Nanobody variants against Caulobacter vibrioides cyclic pyranopterin monophosphate synthase

An aspartate, set in a loop between two strands and bonded backbone to backbone with the starting nanobody, marked this site on cyclic pyranopterin monophosphate synthase from Caulobacter vibrioides. Every structure and binding effect described here was computed, not measured.

Target sequence: MSKLTHIDDQGRARMVDVSEKPATAREAVAAGFVRMSAETLALAISGSGRKGDVRAVAELAGVMAAKKTSDLIPLCHPLALSKVEVAVEPADGGLSVTARVKTTGPTGVEMEALTAASVACLTIYDMLKAAEKGMVIEAVRLLEKTGGKSGDWKADQP

Starting nanobody: EVQLVESGGGLVQPGGSLRLSCAASGFTLSINYMSWVRQAPGKGLEWIGRIIHAGYKNYNPSLKSLVTISRDNSKNTLYLQMNSLRAEDTATYYCAKGSVFGGSPDDLDALEYWGQGTTVTVSS

The two are predicted to dock like this:
């Protein structure tokens, strides 16, 4: 797709009209990472923090954020999401986030997956910031999408 | 037609080093969860470690001082560097692919595709 889809012929921002597009199955996976010290990571894994289980809360926050994507991203259509999964897992150097979103609908769910991953990362930061303000949210990106008129896409294809 | 082909196994003396390779085809290695797993003769599968998006890693704590996982995205190839090898490291070594969606690092049931394995023998 080489043309901008949210700009009308007079250069103004507009929601794309999807009223005539068929509802089809669509899926997207996005990722993120919160870099932190080994000490902060150990605290996150132990579940002993004041705000409870960091991973479980961040996973839930990501799920809730996917559902609110059109409230946050101005030109995105509201979509009925059929599945939202967010996984927060330890890795060397921090916490890894992945988010998978599925819909049957007229537009793709890339933004819902990216929003879920992003908000999960923000929630991790919030819950651990008393231990380490210097944490870095990084590597927020789309990994793959499937379905829709534009077809499948995957990052870093060889 | 996902394929994984391990190589680099063989006979090595105790204390030696070996680098295993896993050539991947039919998918993009760099965005998938990729794992190394081994099986010693007569034993069950033992998870060694994984590499995930952006190069982040997990290791089995009992092996983390002995192994390093890396990859070359331009060759779509995964590596396992093993150092200070011991007789108990004798095993068949497998690389395996998970999905792009994350899960528990040591969950072997989440691994969708496996290579045929390469055998490492540590013997004096």

At the outset, the nanobody's CDR2 met that aspartate, target Asp92, and the neighbouring strands. CDR3 lay across the strands around target Thr98, and CDR1 touched the target's C-terminal tail. Each candidate was made from the current lead and compared with it.

Candidate 1 changed Lys57 to Asn in CDR2. The variant showed far poorer predicted binding and was dropped. Lys57 had made the backbone hydrogen bond with target Asp92, whereas the mutant could not be placed reliably on the target. Asparagine may have disfavored the backbone shape that this bond required.

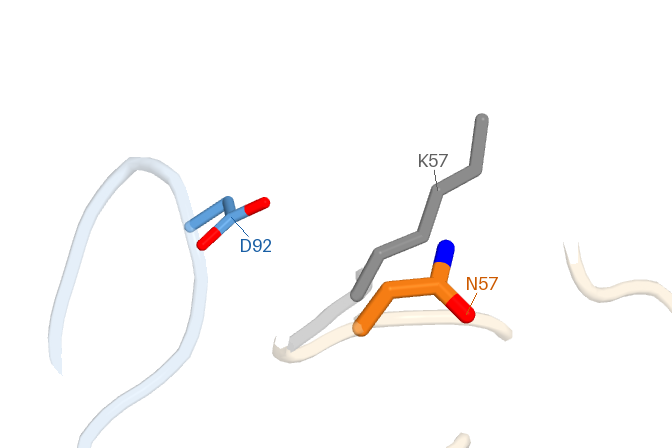
Binder Lys57 to Asn beside target Asp92, with the old side chain gray, the new one orange and the target blue. Only one of the repeated predictions is pictured each time, with dashes for its possible hydrogen bonds; the discussion ignores those that don't recur across predictions.

Candidate 2 combined Thr28 to Val and Ile31 to Leu in CDR1 with Ser99 to Tyr in CDR3. Together they seemed unfavorable to modelled binding and were set aside. Val28 stayed against target Asp156, and Tyr99 gained a hydrogen bond to target Arg100. However, Leu31 lost the isoleucine's packing on target Leu143 and Lys154, and binder Val100 came away from target Val29 and Glu144. No single mutation could be blamed.

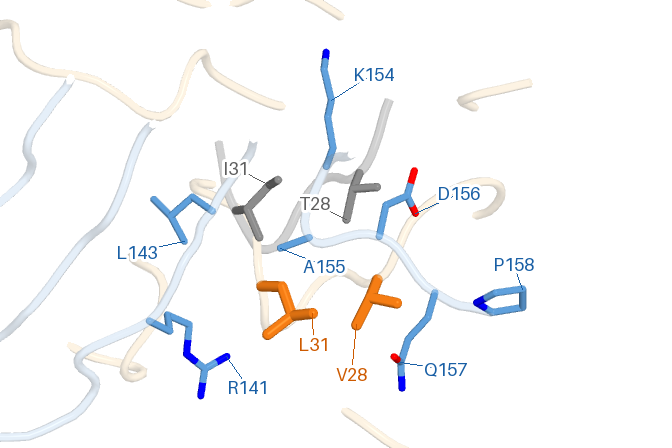
Binder Thr28 to Val and Ile31 to Leu near target Leu143, Lys154, Ala155 and Asp156.

Candidate 3, Phe101 to Ile in CDR3, was predicted to associate about as readily as the current lead, which stayed in place. Isoleucine kept the ring's contacts with target Glu85, Thr98, Ala99 and Arg100 but missed Ala87. Binder Gly102 also lost its bond to target Thr98, though new hydrogen bonds between CDR1 and the target's tail may have compensated.

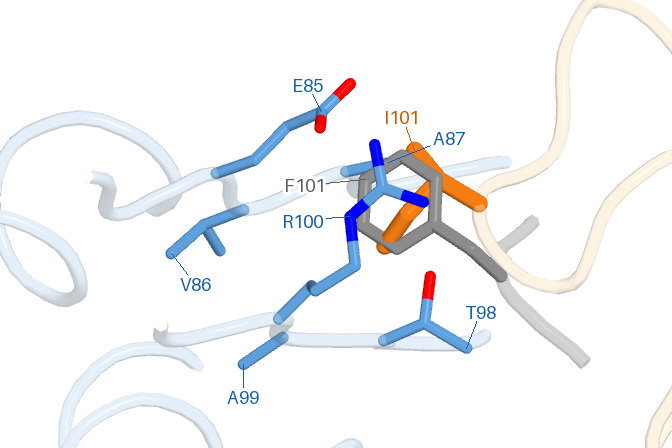
Binder Phe101 to Ile among target Glu85, Ala87, Thr98 and Arg100.

Candidate 4 carried His53 to Phe and Lys57 to Thr in CDR2, with Val100 to Thr in CDR3. It looked like an improvement in the predictions and became the current lead. Phe53 traded histidine's hydrogen bond to target Ser96 for broader packing across target Ala31, Gly32, Ser96, Thr98 and Leu143. Thr57 kept the backbone bond with target Asp92 and added a side-chain bond, while Thr100 offered a hydroxyl to target Glu144. This comparison alone could not divide the credit.

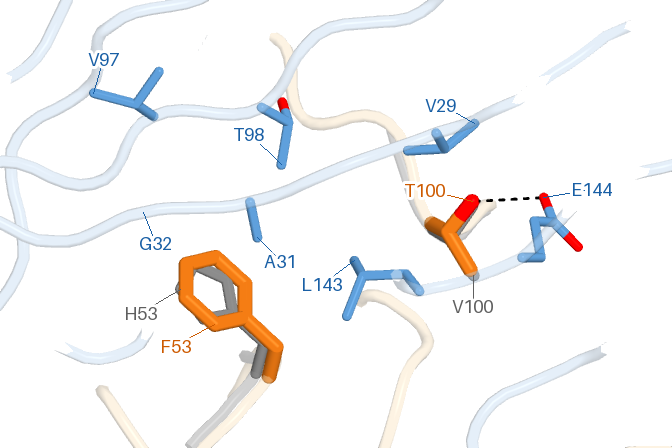
Binder His53 to Phe and Val100 to Thr near target Val29, Ala31, Thr98, Leu143 and Glu144.

Candidate 5 changed Asn32 to Tyr in CDR1. With it, the nanobody was predicted to bind more tightly, and the mutation was kept. Asparagine had made no lasting contact, whereas the longer tyrosine hydrogen-bonded to target Lys154. That reach apparently outweighed the loss of binder Ile31's packing on the same lysine.

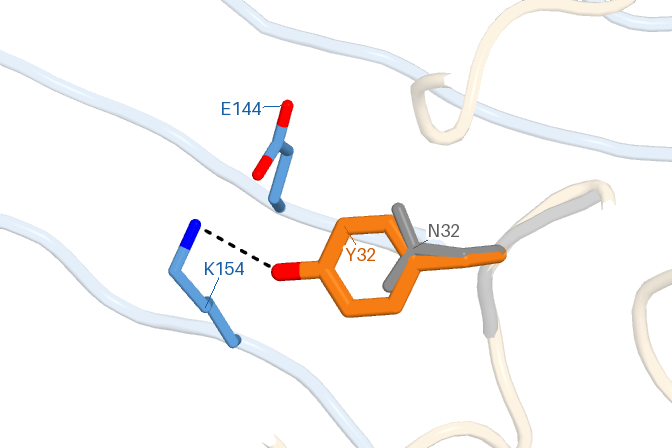
Binder Asn32 to Tyr beside target Glu144 and Lys154.

In candidate 6, Tyr56 to Arg in CDR2 seemed to diminish predicted affinity and was rejected. Tyrosine had rested on target Phe33 and Ala139 and hydrogen-bonded to Glu138. Arginine made a salt bridge with that glutamate but left target Ala139 for Asp92, where binder Tyr59 lost its packing and framework Lys64 its salt bridge. The new charge may have competed with existing partners of the aspartate.

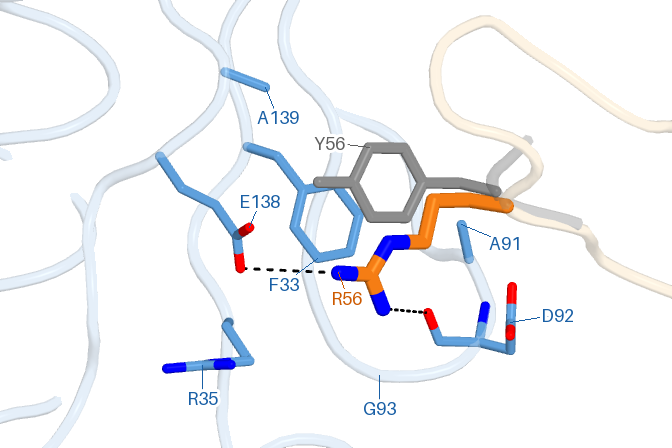
Binder Tyr56 to Arg among target Phe33, Asp92, Glu138 and Ala139.

Candidate 7, Gly102 to Ile in CDR3, showed essentially unchanged computed binding and was not kept. The backbone bond to target Thr98 survived, and the new side chain leaned on target Glu89 and Thr98. Losses elsewhere perhaps cancelled this gain, as binder Tyr33 left target Thr98 and binder Tyr56 left target Ala139.

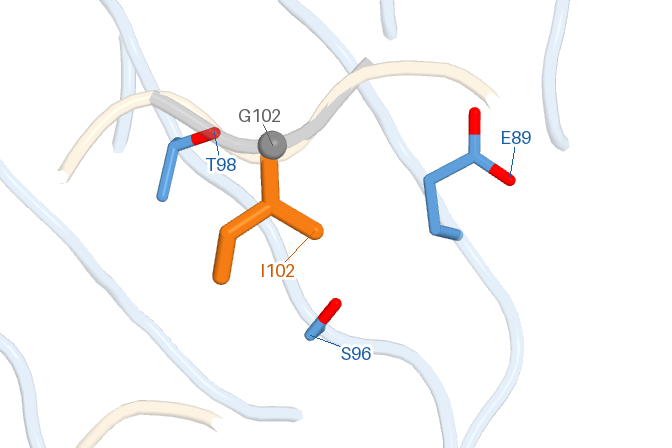
Binder Gly102 to Ile near target Glu89, Ser96 and Thr98.

Candidate 8 put Arg50 to Tyr, Thr57 to Trp and Asn58 to Trp into CDR2. The set appeared unfavorable to predicted binding and was discarded. Tyr50 bonded to the backbone of target Pro90, as binder Asn58 had done, and Trp58 reached target Leu41 and Ile45. Target Asp92 kept its backbone pairing but lost the threonine's hydroxyl and its contacts with binder Tyr59 and Lys64. The added aromatic surface may not have repaid those losses.

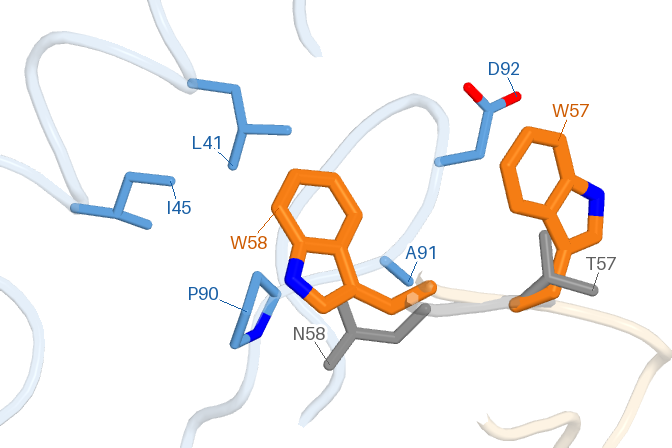
Binder Thr57 to Trp and Asn58 to Trp near target Leu41, Ile45, Pro90 and Asp92.

Candidate 9, Thr100 to Pro in CDR3, was expected to associate far less readily than the current lead and was dropped. Threonine had sat against target Val29, Leu143 and Glu144, but the mutant gave no trustworthy arrangement. Proline lacks both the hydroxyl and a backbone NH, and its ring may have distorted the loop.

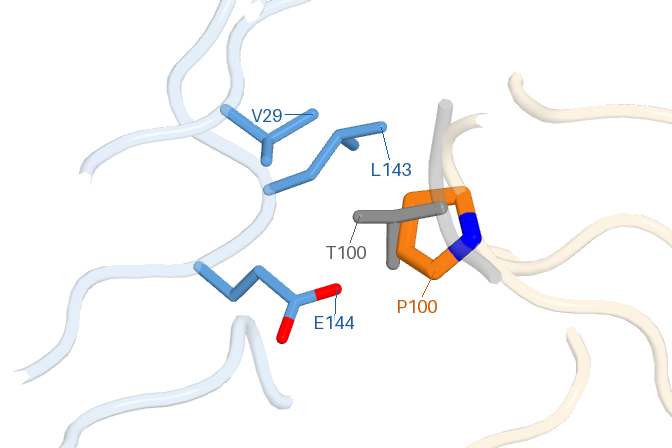
Binder Thr100 to Pro beside target Val29, Leu143 and Glu144.

Candidate 10, Gly102 to Ala in CDR3, looked like a step forward in the modelling and became the current lead. Alanine kept glycine's backbone bond to target Thr98 and added no contact of its own. Elsewhere, binder Ser104 gained a backbone bond to target Glu89 and binder Ile31 returned to target Lys154, although binder Tyr33 left target Thr98. A methyl group may have steadied the loop without the bulk of isoleucine.

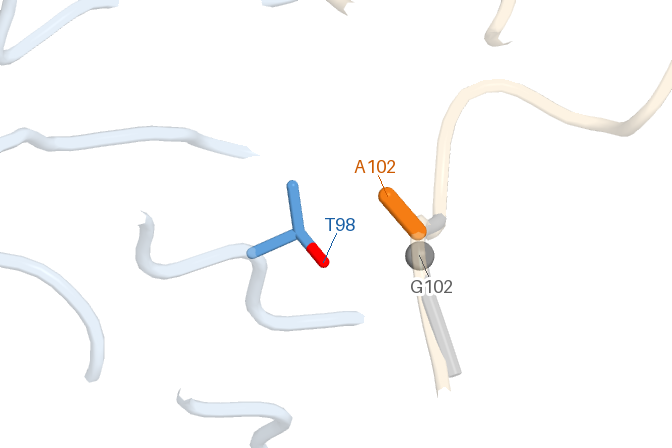
Binder Gly102 to Ala beside target Thr98.

Candidate 11 repeated Phe101 to Ile. This time the nanobody was predicted to bind more loosely, so phenylalanine stayed. The smaller side chain missed target Val86 and Ala87, and binder Thr100 slipped off target Leu143. The CDR1 hydrogen bonds gained in candidate 3 did not appear, which might explain the different result.

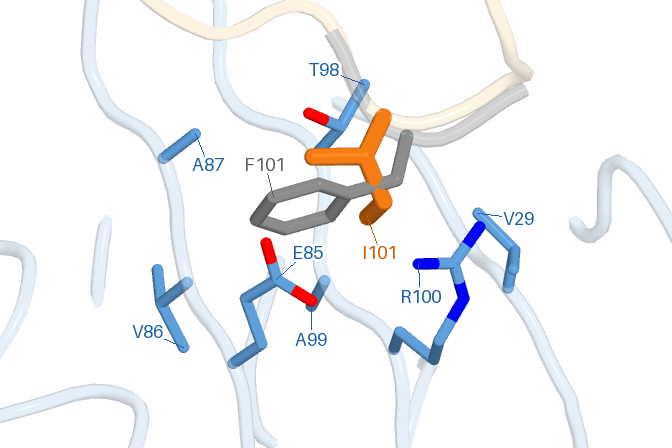
Binder Phe101 to Ile among target Glu85, Val86, Ala87, Thr98 and Arg100.

In candidate 12, Tyr59 to Lys in CDR2 seemed to leave modelled affinity intact and was not carried forward. Tyrosine had rested against target Asp92, which lysine only grazed despite its opposite charge. Either that packing mattered little, or new contacts between binder Ser30 and the target's tail offset it.

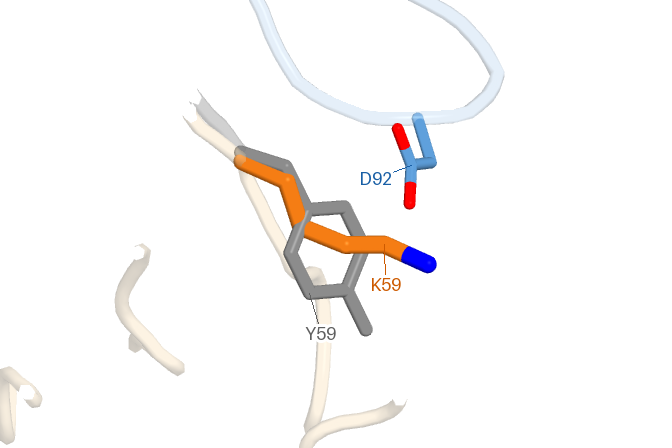
Binder Tyr59 to Lys beside target Asp92.

Candidate 13 reverted Phe53 to His in CDR2. It showed poorer predicted binding, and phenylalanine was retained. Histidine bonded to the backbone of target Gly32 but gave up packing on target Ser96, Thr98 and Leu143. This isolated one mutation from candidate 4 and suggested that broad nonpolar coverage suited the patch better than a hydrogen bond.

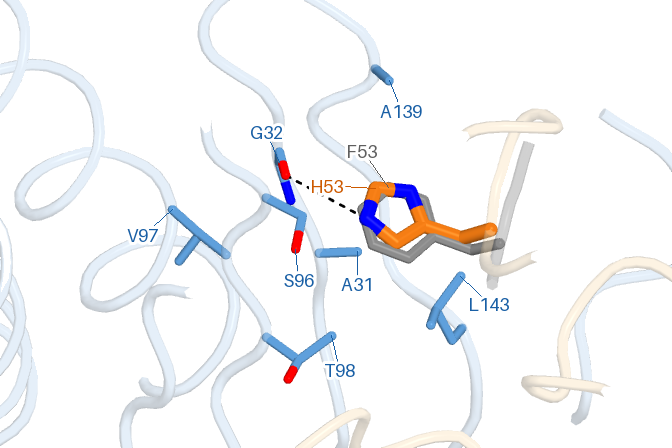
Binder Phe53 to His among target Ala31, Gly32, Ser96, Thr98 and Leu143.

Candidate 14 changed Thr100 to Phe in CDR3, which appeared highly unfavorable to computed binding and was rejected. The ring kept threonine's packing partners and reached target Thr98, but lost the hydrogen bond to target Glu144. Binder Phe53 also came off target Thr98 and Leu143, suggesting that the two rings competed for space.

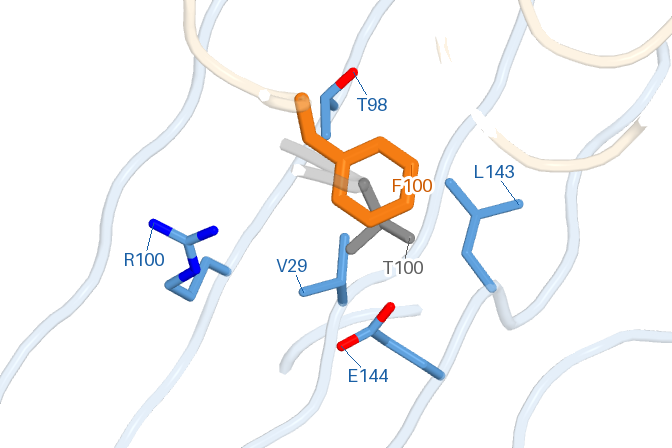
Binder Thr100 to Phe among target Val29, Thr98, Leu143 and Glu144.

Candidate 15 reverted Thr100 to Val and was predicted to associate slightly less readily than the current lead, so threonine stayed. The similarly shaped valine still touched target Val29 and Leu143 but lost Glu144. The hydroxyl therefore seemed a modest benefit, with size and backbone fit mattering more.

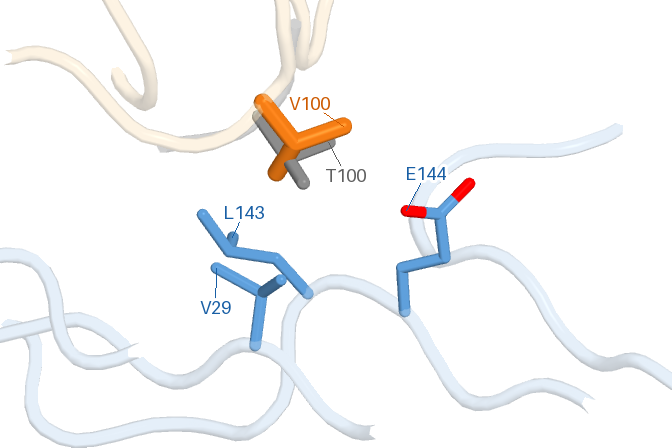
Binder Thr100 to Val beside target Val29, Leu143 and Glu144.

The best design overall was candidate 10, carrying Asn32 to Tyr, His53 to Phe, Lys57 to Thr, Val100 to Thr and Gly102 to Ala. Its predicted binding was far better than the starting nanobody's, and its interface was modelled with confidence.

Final nanobody: EVQLVESGGGLVQPGGSLRLSCAASGFTLSIYYMSWVRQAPGKGLEWIGRIIFAGYTNYNPSLKSLVTISRDNSKNTLYLQMNSLRAEDTATYYCAKGSTFAGSPDDLDALEYWGQGTTVTVSS

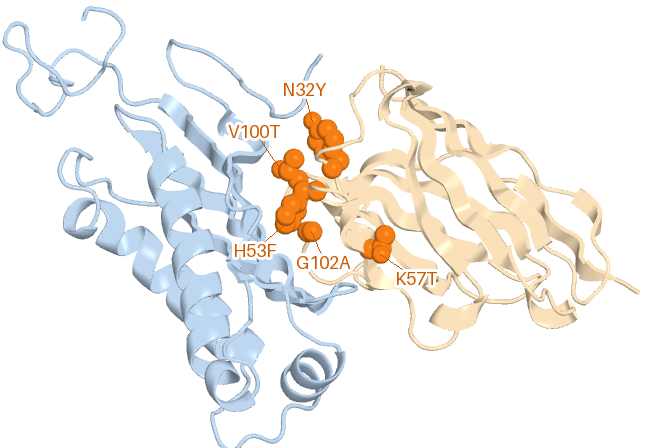
The whole final complex, with the target pale blue, the binder pale orange and side chains that differ from the start as orange spheres.

On the target's strands, the predictions favored aromatic binder side chains: Phe53 over target Ala31 and Leu143, Tyr56 at target Phe33 and Glu138, and Phe101 across target Ala87 and Thr98. Either side of Phe101 they favored small residues, with Thr100 bonding to target Glu144 and the Ala102 backbone to target Thr98. At the edges they favored polar partners, namely binder Tyr32 for target Lys154, Asn58 for the target Pro90 backbone, and Thr57 and Lys64 for target Asp92, although only Tyr32 was tested alone. They argued against asparagine at binder position 57, proline or a large ring at 100, arginine at 56, histidine at 53, and the combined aromatic mutations at 50, 57 and 58.